The target is a stress-response A/B barrel domain-containing protein from Pseudomonadota.

Target sequence: MMQHVVMFRRLPHVVADPAREAALVERMRGLDREIDFIRAWRVSANELDRPICWDYLLEATFDDAAAVARYLPHPAHQALIAELKTYFEWVACDYTR

Starting antibody Fv, with heavy (H:) and light (L:) chains each numbered sequentially: VH: EVQLQESGAELMKPGASVKISCKATGYIKEYGGIEWIKQRPGHSLEWIGEIYLRSGVAYYNEKVKGKVTFTADASSNTAYMQLSSLTSEDSAVYYCARWEGGKKYWGQGTTLTVSS VL: DIELTQSPATLSVTPGDSVSLSCRASQSISMALHWYQQKSHESPRLLIKYATESISGIPSRFSGSGSGTDFTLSINSVETEDFGVYFCQQSLEIPRTFGGGTKLDIK

Predicted structure:
């Protein structure tokens, strides 16, 4: 199965806003309810205040690389990305498990 | 099986307030929202808004600003919609709905009748 | 707000006919469009999500097509249980909006 791992951090000029982030994280955590080919989906907040740590982690499982390719342009995902891009940057790693 | 159970039919006087509930049961993921939709007799469906159960964050159709208030009880997976200052225009069936497992589940509808 | 215009308003057909129902958006909504069926005295039922995606438990005679502003729900060989009202709904922007509906009647 293909693992899709994404780390998010606030853009340099963005100050942490607990209410805004709680709303965005809840929307992100619920995305697999609309996209039913996602096999596993988990969003976690960073807990240790270290300079190398990013702010949030997404862990997702898909059947294969084709499923990831189907997910990336999906309208539900793209709508979430459009708001996330205002506040965050991210990096990703996709690997077979 | 996922089910959305709404509170029962209401007969109200103009100017009153009412609170309608929607309880989600079954295989419910912890996160996500409940949408509210209005349907007057002979009319199409009208989206009222959505509340996210855990955060309490709500999104409203601007047309219902000042009329509708959403609240939620995350521990019971229950959403509430309060309508205030009732008029005959508020007489409708009110549905709740939720995405789960790639499907959209709907409550049975709550009929609200506002008459003098 | 994004307006959805459904046509025709009413469509009378004989069981076994194949039909197409139209939904047109006032601006591009990409593929963020959903189709619902509502029978008399019932809650709506989701038939097609995101313009073309099938729903588990919905008969395969229902299919969706389109993107941008023009969308179609197709029913191949209408059955008697298919009569009712069909709504489209966009989910690109808040407020979410519904079309006015197409009533599918028996001829």
């Amino acid at each position: 199965m293909m693992q899709h791992v994404v780390m998010f951090r606030r853009l340099p000029h963005v100050v942490a806003d607990p209410a805004r982030e709680a709303a965005l994280v809840e929307r992100m955590r619920g995305l697999d309810r609309e996209i039913d080919f996602i096999r596993a989906w988990r969003v976690s907040a960073n807990e240790l205040d270290r300079p190398i740590c990013w702010d949030y982690l997404l862990e997702a499982t898909f059947d294969d690389a084709a499923a990831v390719a189907r997910y990336l342009p999906h309208p539900a995902h793209q709508a979430l990305i459009a708001e996330l891009k205002t506040y965050f940057e991210w990096v990703a790693c996709d690997y077979t498990r | 099986e996922v089910q959305l159970q709404e509170s029962g039919a209401e007969l109200m006087k103009p100017g009153a307030s009412v609170k309608i509930s929607c309880k989600a049961t079954g295989y419910i993921k912890e996160y996500g929202g409940i949408e509210w939709i209005k349907q007057r007799p002979g009319h199409s469906l009208e989206w009222i808004g959505e509340i996210y159960l855990r955060s309490g964050v709500a999104y409203y159709n601007e047309k219902v600003k000042g009329k509708v208030t959403f609240t939620a009880d995350a521990s019971s997976n229950t959403a509430y919609m309060q309508l205030s200052s009732l008029t005959s225009e508020d007489s409708a069936v009110y549905y709740c709905a939720r995405w789960e497992g790639g499907k959209k589940y709907w409550g049975q509808g709550t009929t609200l009748t506002v008459s003098s | 707000d994004i307006e959805l215009t459904q046509s025709p308003a009413t469509l009378s057909v004989t069981p076994g006919d194949s039909v197409s129902l139209s939904c047109r958006a006032s601006q591009s909504i990409s593929m963020a469009l959903h189709w619902y069926q509502q029978k008399s005295h019932e809650s709506p039922r989701l038939l097609i999500k995101y313009a073309t995606e099938s729903i588990s438990g919905i008969p395969s005679r229902f299919s969706g097509s389109g993107s941008g502003t023009d969308f179609t729900l197709s029913i191949n060989s209408v059955e008697t249980e298919d009569f009712g009202v069909y709504f489209c709904q966009q989910s690109l922007e808040i407020p979410r909006t519904f079309g006015g509906g197409t009533k599918l009647d028996i001829k």

All structures and effects on binding described here are computed, not measured.

The first trial, H:R98Q + H:G101H + L:Y50I, is predicted to be very harmful. In the starting design, L:Y50 in CDR-L2 hydrogen-bonds to target E34 and rests against H74, P75 and A76 (target residues carry no prefix). Isoleucine has neither its hydroxyl nor its flat ring. In CDR-H3, glutamine removes a positive charge close to R33, while histidine adds bulk where H:G101 grazes R33 and D36. The variant has no reliable binding pose, and any of the substitutions could be responsible.

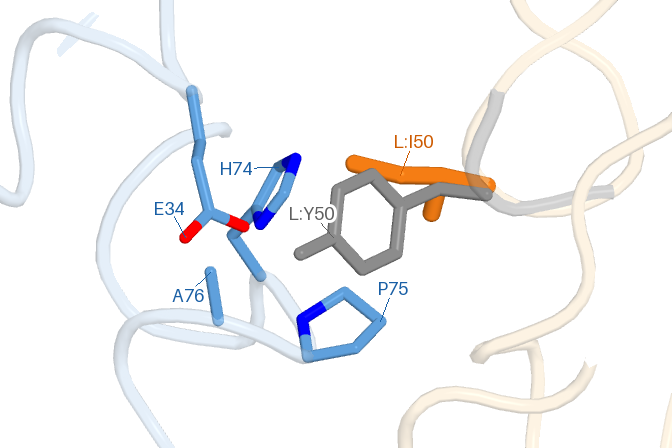
L:Y50I overlaid on the earlier pose near E34, H74, P75 and A76, with the old side chain gray, the new one orange and target residues blue. These views use one predicted model apiece and draw its polar contacts as dashes; only those that persist from model to model count as bonds in the text.

On its own, L:Y50N is predicted to be harmful. Asparagine can form hydrogen bonds, but it is probably too short to reach E34 while also covering H74, P75 and A76. With no dependable pose to inspect, the inference is that polarity alone cannot replace the tyrosine.

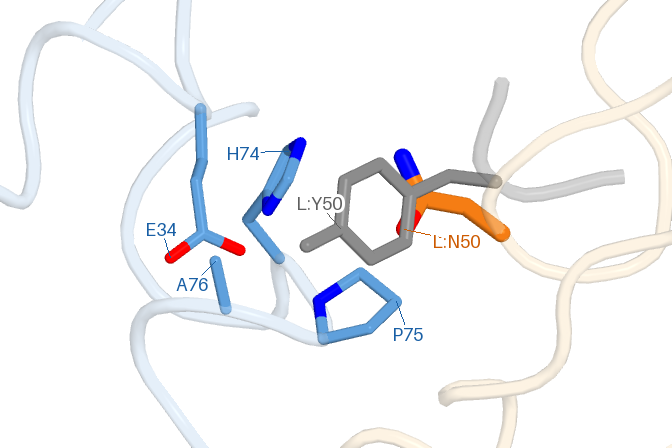
L:Y50N with target E34, H74, P75 and A76.

The next trial combines H:Y52F + H:W99F + L:S30G, and the prediction is that it is harmful. H:Y52 in CDR-H2 lies against E26 and R27 on a target helix. H:W99 in CDR-H3 packs against R33 and E34, and its backbone hydrogen-bonds to R33. Both positions stay aromatic, but one loses a hydroxyl and the other gets a smaller ring. L:S30 in CDR-L1 has no lasting contact with the target. The variant's placement is uncertain, and the three effects cannot be separated.

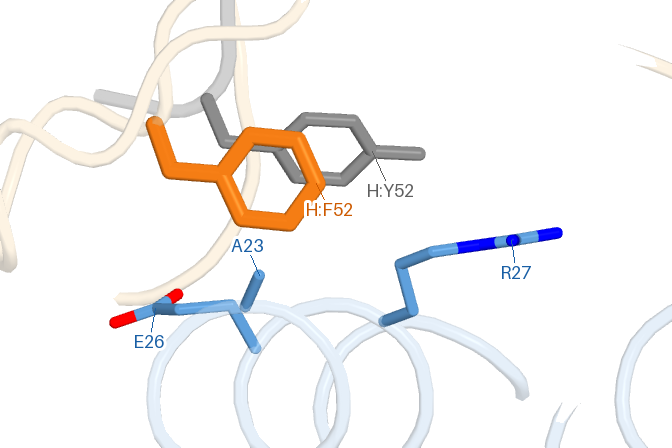
H:Y52F with target A23, E26 and R27.

H:Y52F + H:W99F + L:A32L is predicted to be very harmful. The same heavy-chain pair now comes with a larger side chain in CDR-L1, where L:A32 only brushes P75. Again no trustworthy pose emerges. The shared pair comes under suspicion, though these trials do not show whether either member is at fault.

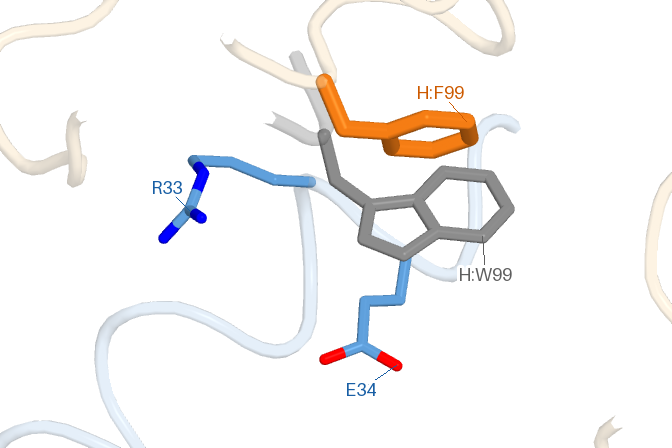
H:W99F with target R33 and E34.

Changing both CDR-H1 and CDR-H3 with H:Y31I + H:G32N + H:G101F is also predicted to be very harmful. H:Y31 packs against E26 and R29, hydrogen-bonds to R29 and reaches R33 through its backbone. Isoleucine replaces its broad ring with a branched side chain, and two glycines at the edge of contact, H:G32 near E26 and R33 and H:G101 near R33 and D36, gain bulk. Lost packing or crowding could each explain why the complex is no longer modelled with confidence.

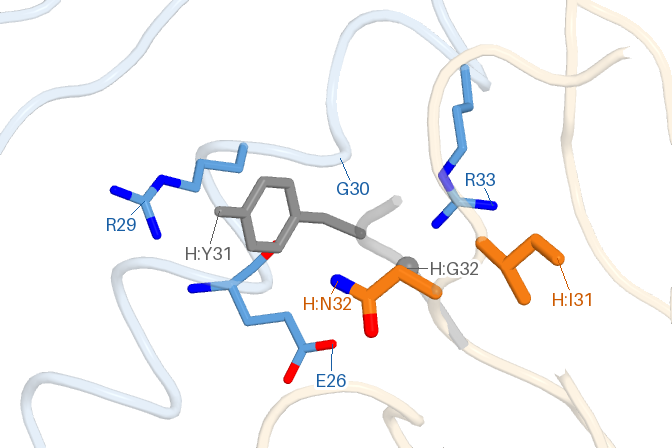
H:Y31I + H:G32N overlaid on the earlier pose, with target E26, R29, G30 and R33.

The single substitution H:S55K is predicted to be very harmful. H:S55 in CDR-H2 hydrogen-bonds to E26 through both its side chain and its backbone. Lysine might seem a natural partner for glutamate, yet the variant finds no convincing pose. The likely reason is geometry: serine holds E26 close to the loop, whereas lysine carries its charge at the end of a long, flexible chain.

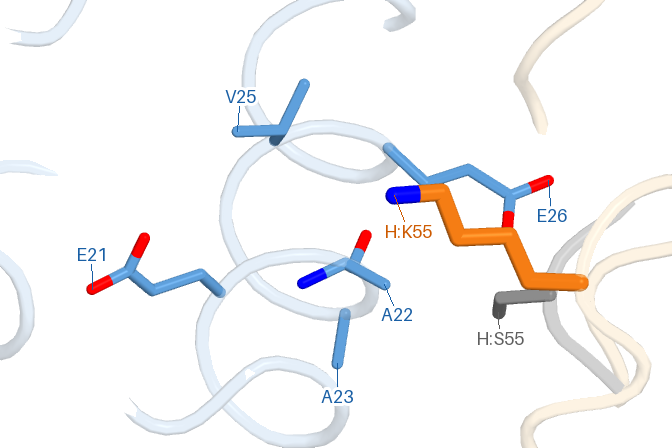
H:S55K overlaid on the earlier pose, with target A22, A23, V25 and E26.

A framework substitution, L:K49Y, is predicted to be very harmful. L:K49 forms a salt bridge with D36, in a target loop, and a hydrogen bond to the backbone of E34. Tyrosine removes the positive charge and puts a rigid ring beside this acidic patch, which plausibly explains the lack of a settled pose. Framework residues can be part of the binding site.

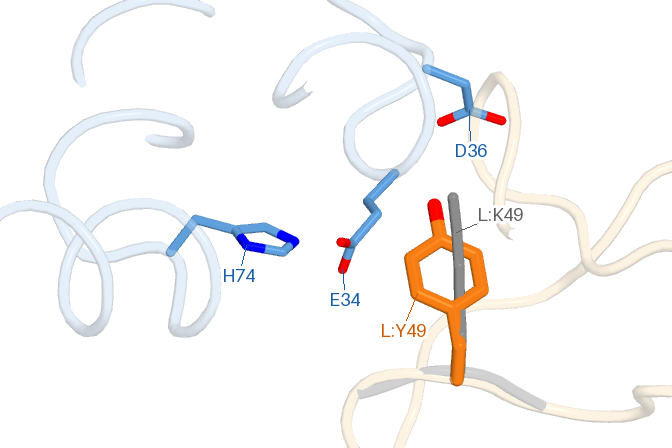
L:K49Y overlaid on the earlier pose, with target E34, D36 and H74.

For H:Y52A, the predicted effect is very harmful. Alanine removes the whole ring that lies against E26 and R27, and the variant cannot be placed reliably. Even charged residues have hydrocarbon stretches that a ring can cover, and a methyl group probably leaves these exposed.

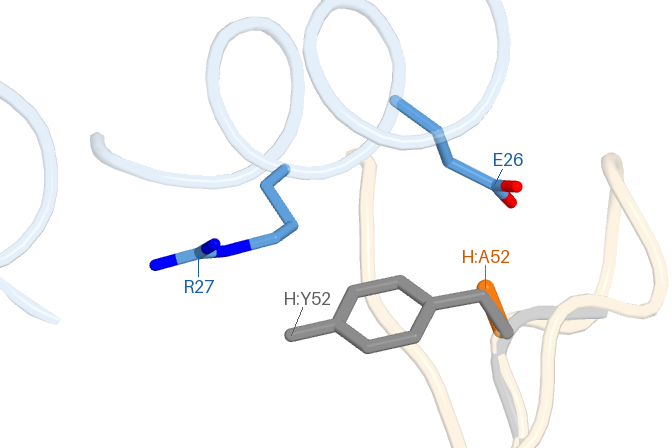
H:Y52A overlaid on the earlier pose, with target E26 and R27.

H:K29L, in CDR-H1, is predicted to be very harmful. The lysine packs along D32 and R33 and ends in a salt bridge with D32. Leucine offers a nonpolar surface but is shorter and uncharged. The pose becomes uncertain, which suggests that the pairing with D32 matters.

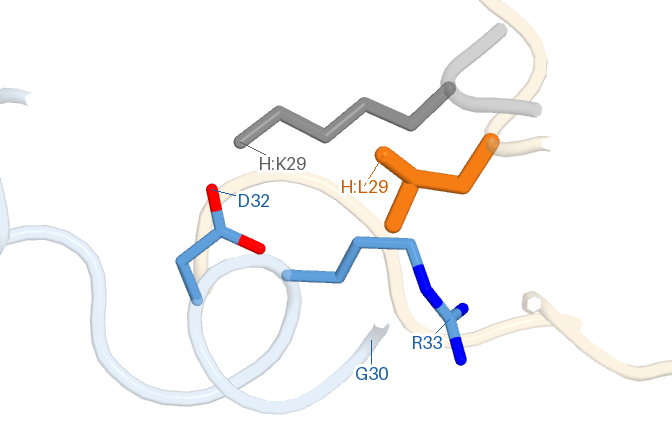
H:K29L overlaid on the earlier pose, with target G30, D32 and R33.

Tried alone, H:Y52F is predicted to be helpful. Phenylalanine still packs against E26, though no longer against R27. Nearby, H:V57 gains packing against A22 and E26, and H:Y59 gains a hydrogen bond to the backbone of A23. Removing the hydroxyl may let CDR-H2 settle better against the helix. Set beside the alanine result, this suggests that the ring is the useful part of the tyrosine, and that the earlier combinations containing H:Y52F suffered from their other substitutions. This variant becomes the working design.

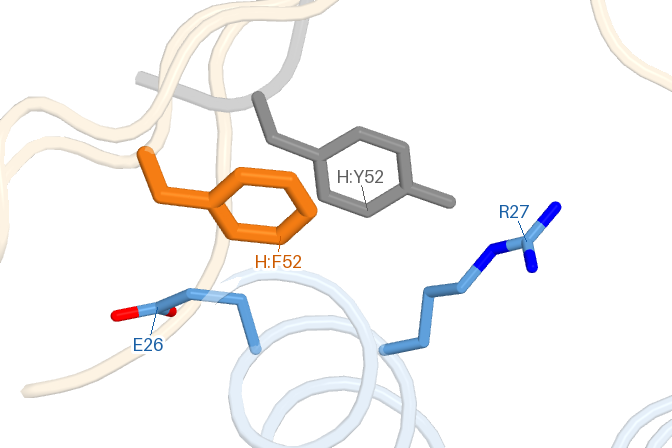
H:Y52F with target E26 and R27.

Against the new working design, H:K29T + H:R98Y + H:G101S is predicted to be very harmful. Threonine cannot keep the salt bridge between H:K29 and D32. Both H:K29 and H:R98 sit near the like charge of R33, but any relief from removing them does not rescue the variant, which lacks a credible pose. Losing the lysine fits the H:K29L result, although the new tyrosine or the serine near R33 and D36 may also contribute.

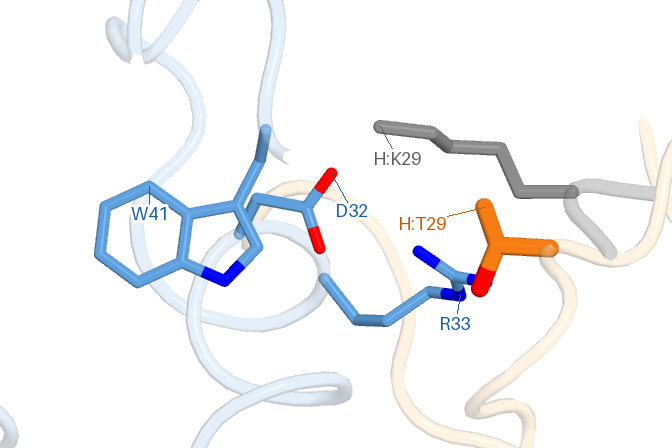
H:K29T overlaid on the earlier pose, with target D32, R33 and W41.

The conservative L:I55V, in CDR-L2, is predicted to be harmful. Neither isoleucine nor valine makes steady contact with the target. Elsewhere, H:F52 gains packing against R27 and H:E100 against R33, while H:V57 loses its packing against E26. These contacts do not clearly explain the result.

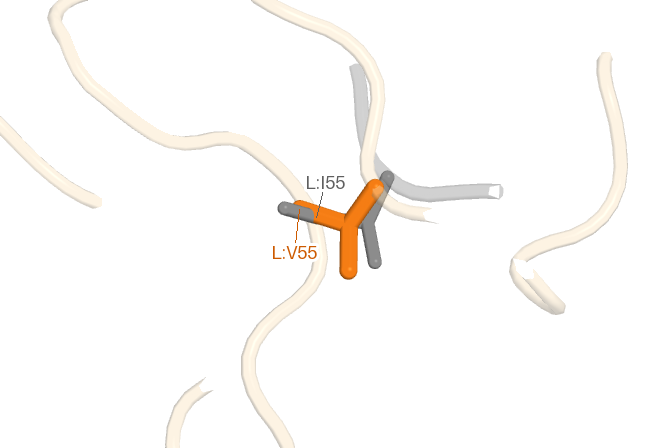
L:I55V, with no target residue close enough to be drawn.

Together, H:Y31F + H:Y59N + L:A32V are predicted to be helpful. H:F31 keeps the packing against R29 and the backbone hydrogen bond to R33 that the tyrosine makes in the working design, so the hydroxyl appears dispensable. In CDR-H2, H:N59 only skims A23, giving up the tyrosine's hydrogen bond to the A23 backbone and its packing against A23 and R27. L:V32 lightly touches P75 and A79, where the alanine has no steady contact. The contacts offer no clear reason for the gain, and no single substitution can be credited. All three join H:Y52F in the working design.

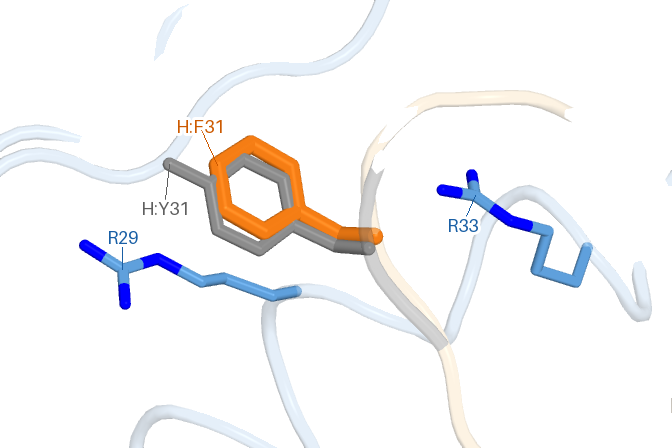
H:Y31F with target R29 and R33.

H:R98S + H:G102R + L:Y50L is predicted to be very harmful. Serine removes one positive charge near R33, but arginine adds another at H:G102, whose backbone hydrogen-bonds directly to the backbone of R33. Leucine, like isoleucine before it, cannot reproduce the hydrogen bond from L:Y50 to E34 or its ring against H74, P75 and A76. There is no reliable pose to help apportion the damage.

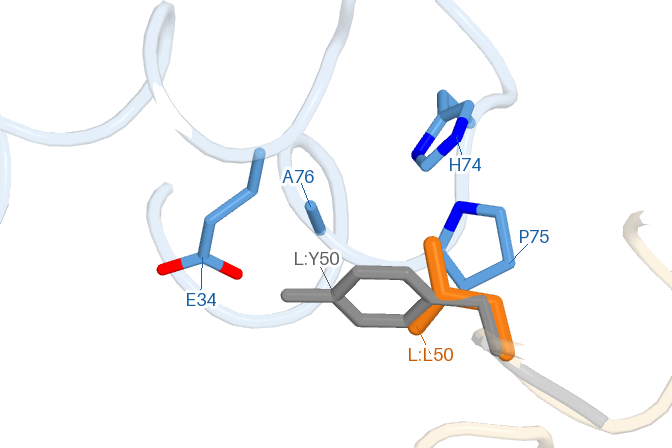
L:Y50L overlaid on the earlier pose, with target E34, H74, P75 and A76.

A trial of H:G102S alone is predicted to be very harmful. The hydrogen bond between the backbones of H:G102 and R33 requires a close approach, and with serine the pose is no longer well defined. Even a small side chain may crowd the site, or CDR-H3 may need a backbone conformation that favors glycine. Either would also apply to arginine here.

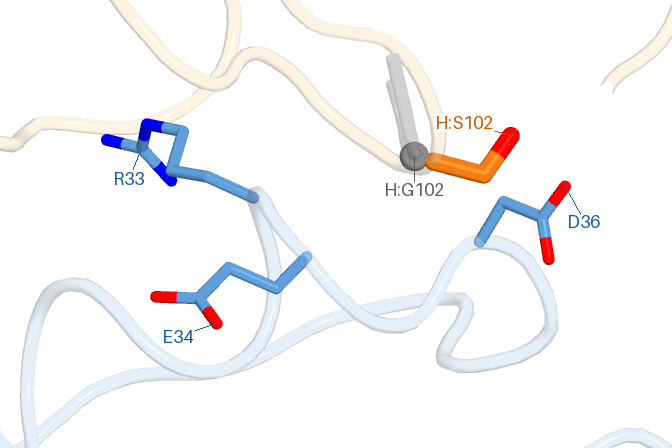
H:G102S overlaid on the earlier pose, with target R33, E34 and D36.

The prediction for H:F52I + H:V57L + L:V32I is that it is very harmful. All three positions stay hydrophobic but change shape. Isoleucine removes the ring against E26, leucine enlarges the side chain that fits against A22 and E26, and L:I32 adds bulk near P75 and A79. The variant has no dependable pose. This agrees with a need for a ring at heavy-chain position 52, without isolating it.

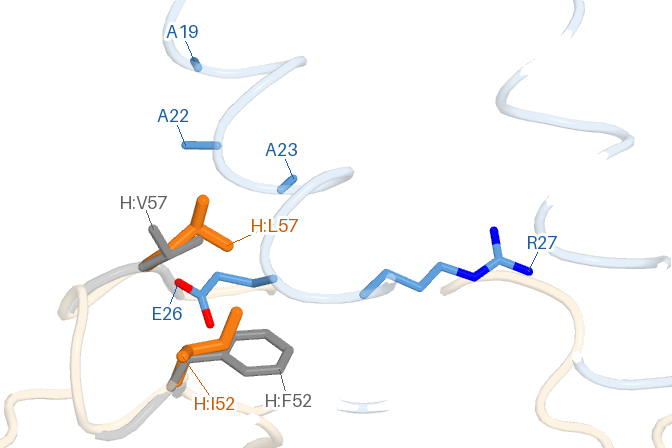
H:F52I + H:V57L overlaid on the earlier pose, with target A22, A23, E26 and R27.

H:W99L is predicted to be very harmful. Leucine still packs against R33 and E34, as the tryptophan does, and its backbone even forms a hydrogen bond to R33. The contacts alone therefore do not explain the loss. The broad indole ring may cover these residues more fully or brace CDR-H3, which would also fit the two poor combinations containing H:W99F.

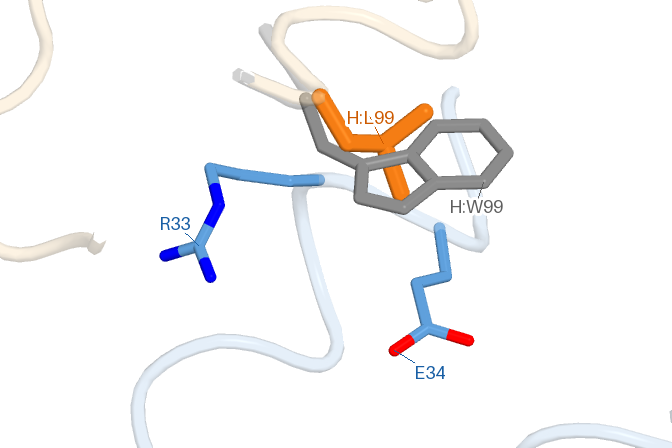
H:W99L with target R33 and E34.

The best design overall is the working design carrying H:Y31F + H:Y52F + H:Y59N + L:A32V. It is predicted to be a large improvement on the start, with an interface modelled at moderate confidence.

Final sequences: VH: EVQLQESGAELMKPGASVKISCKATGYIKEFGGIEWIKQRPGHSLEWIGEIFLRSGVANYNEKVKGKVTFTADASSNTAYMQLSSLTSEDSAVYYCARWEGGKKYWGQGTTLTVSS VL: DIELTQSPATLSVTPGDSVSLSCRASQSISMVLHWYQQKSHESPRLLIKYATESISGIPSRFSGSGSGTDFTLSINSVETEDFGVYFCQQSLEIPRTFGGGTKLDIK

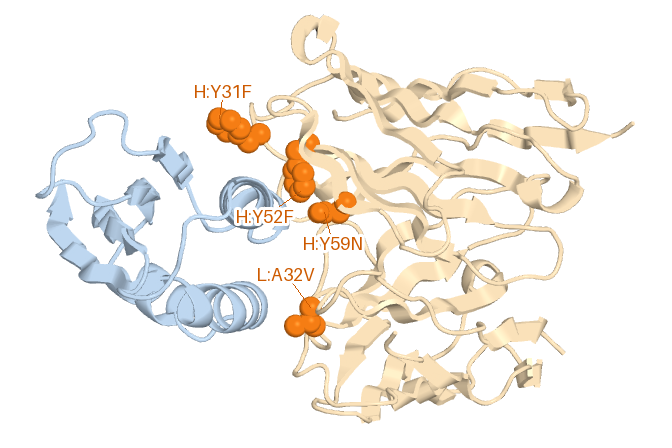
The whole final complex, with the target pale blue, the binder pale orange and side chains that differ from the start shown as orange spheres.

The predictions favor a binder that covers the target's helical stretch from A22 to E34 with aromatic rings and well-placed polar groups. Around E26, they favor phenylalanine at H:F52 and a short hydrogen-bonding side chain at H:S55, with H:V57 packing alongside. H:F31 covers R29, and H:K29 supplies a positive charge for D32. At R33, they favor the large ring of H:W99 and the bare backbone of H:G102, while H:E100 forms a salt bridge in the final model.

On the light chain, the predictions favor lysine at L:K49, beside E34 and D36, and tyrosine at L:Y50, which links E34 to H74, P75 and A76. L:E53, L:M31 and L:L92 also contact H74, P75 and A79, respectively, though none is tested by substitution.

The changes to avoid, by these predictions, are shrinking the rings at H:F52, H:W99 or L:Y50, replacing either lysine with an uncharged residue, putting a long side chain at H:S55 and giving H:G102 a side chain. The modelled gains come from designs that keep these features and make finer adjustments around them.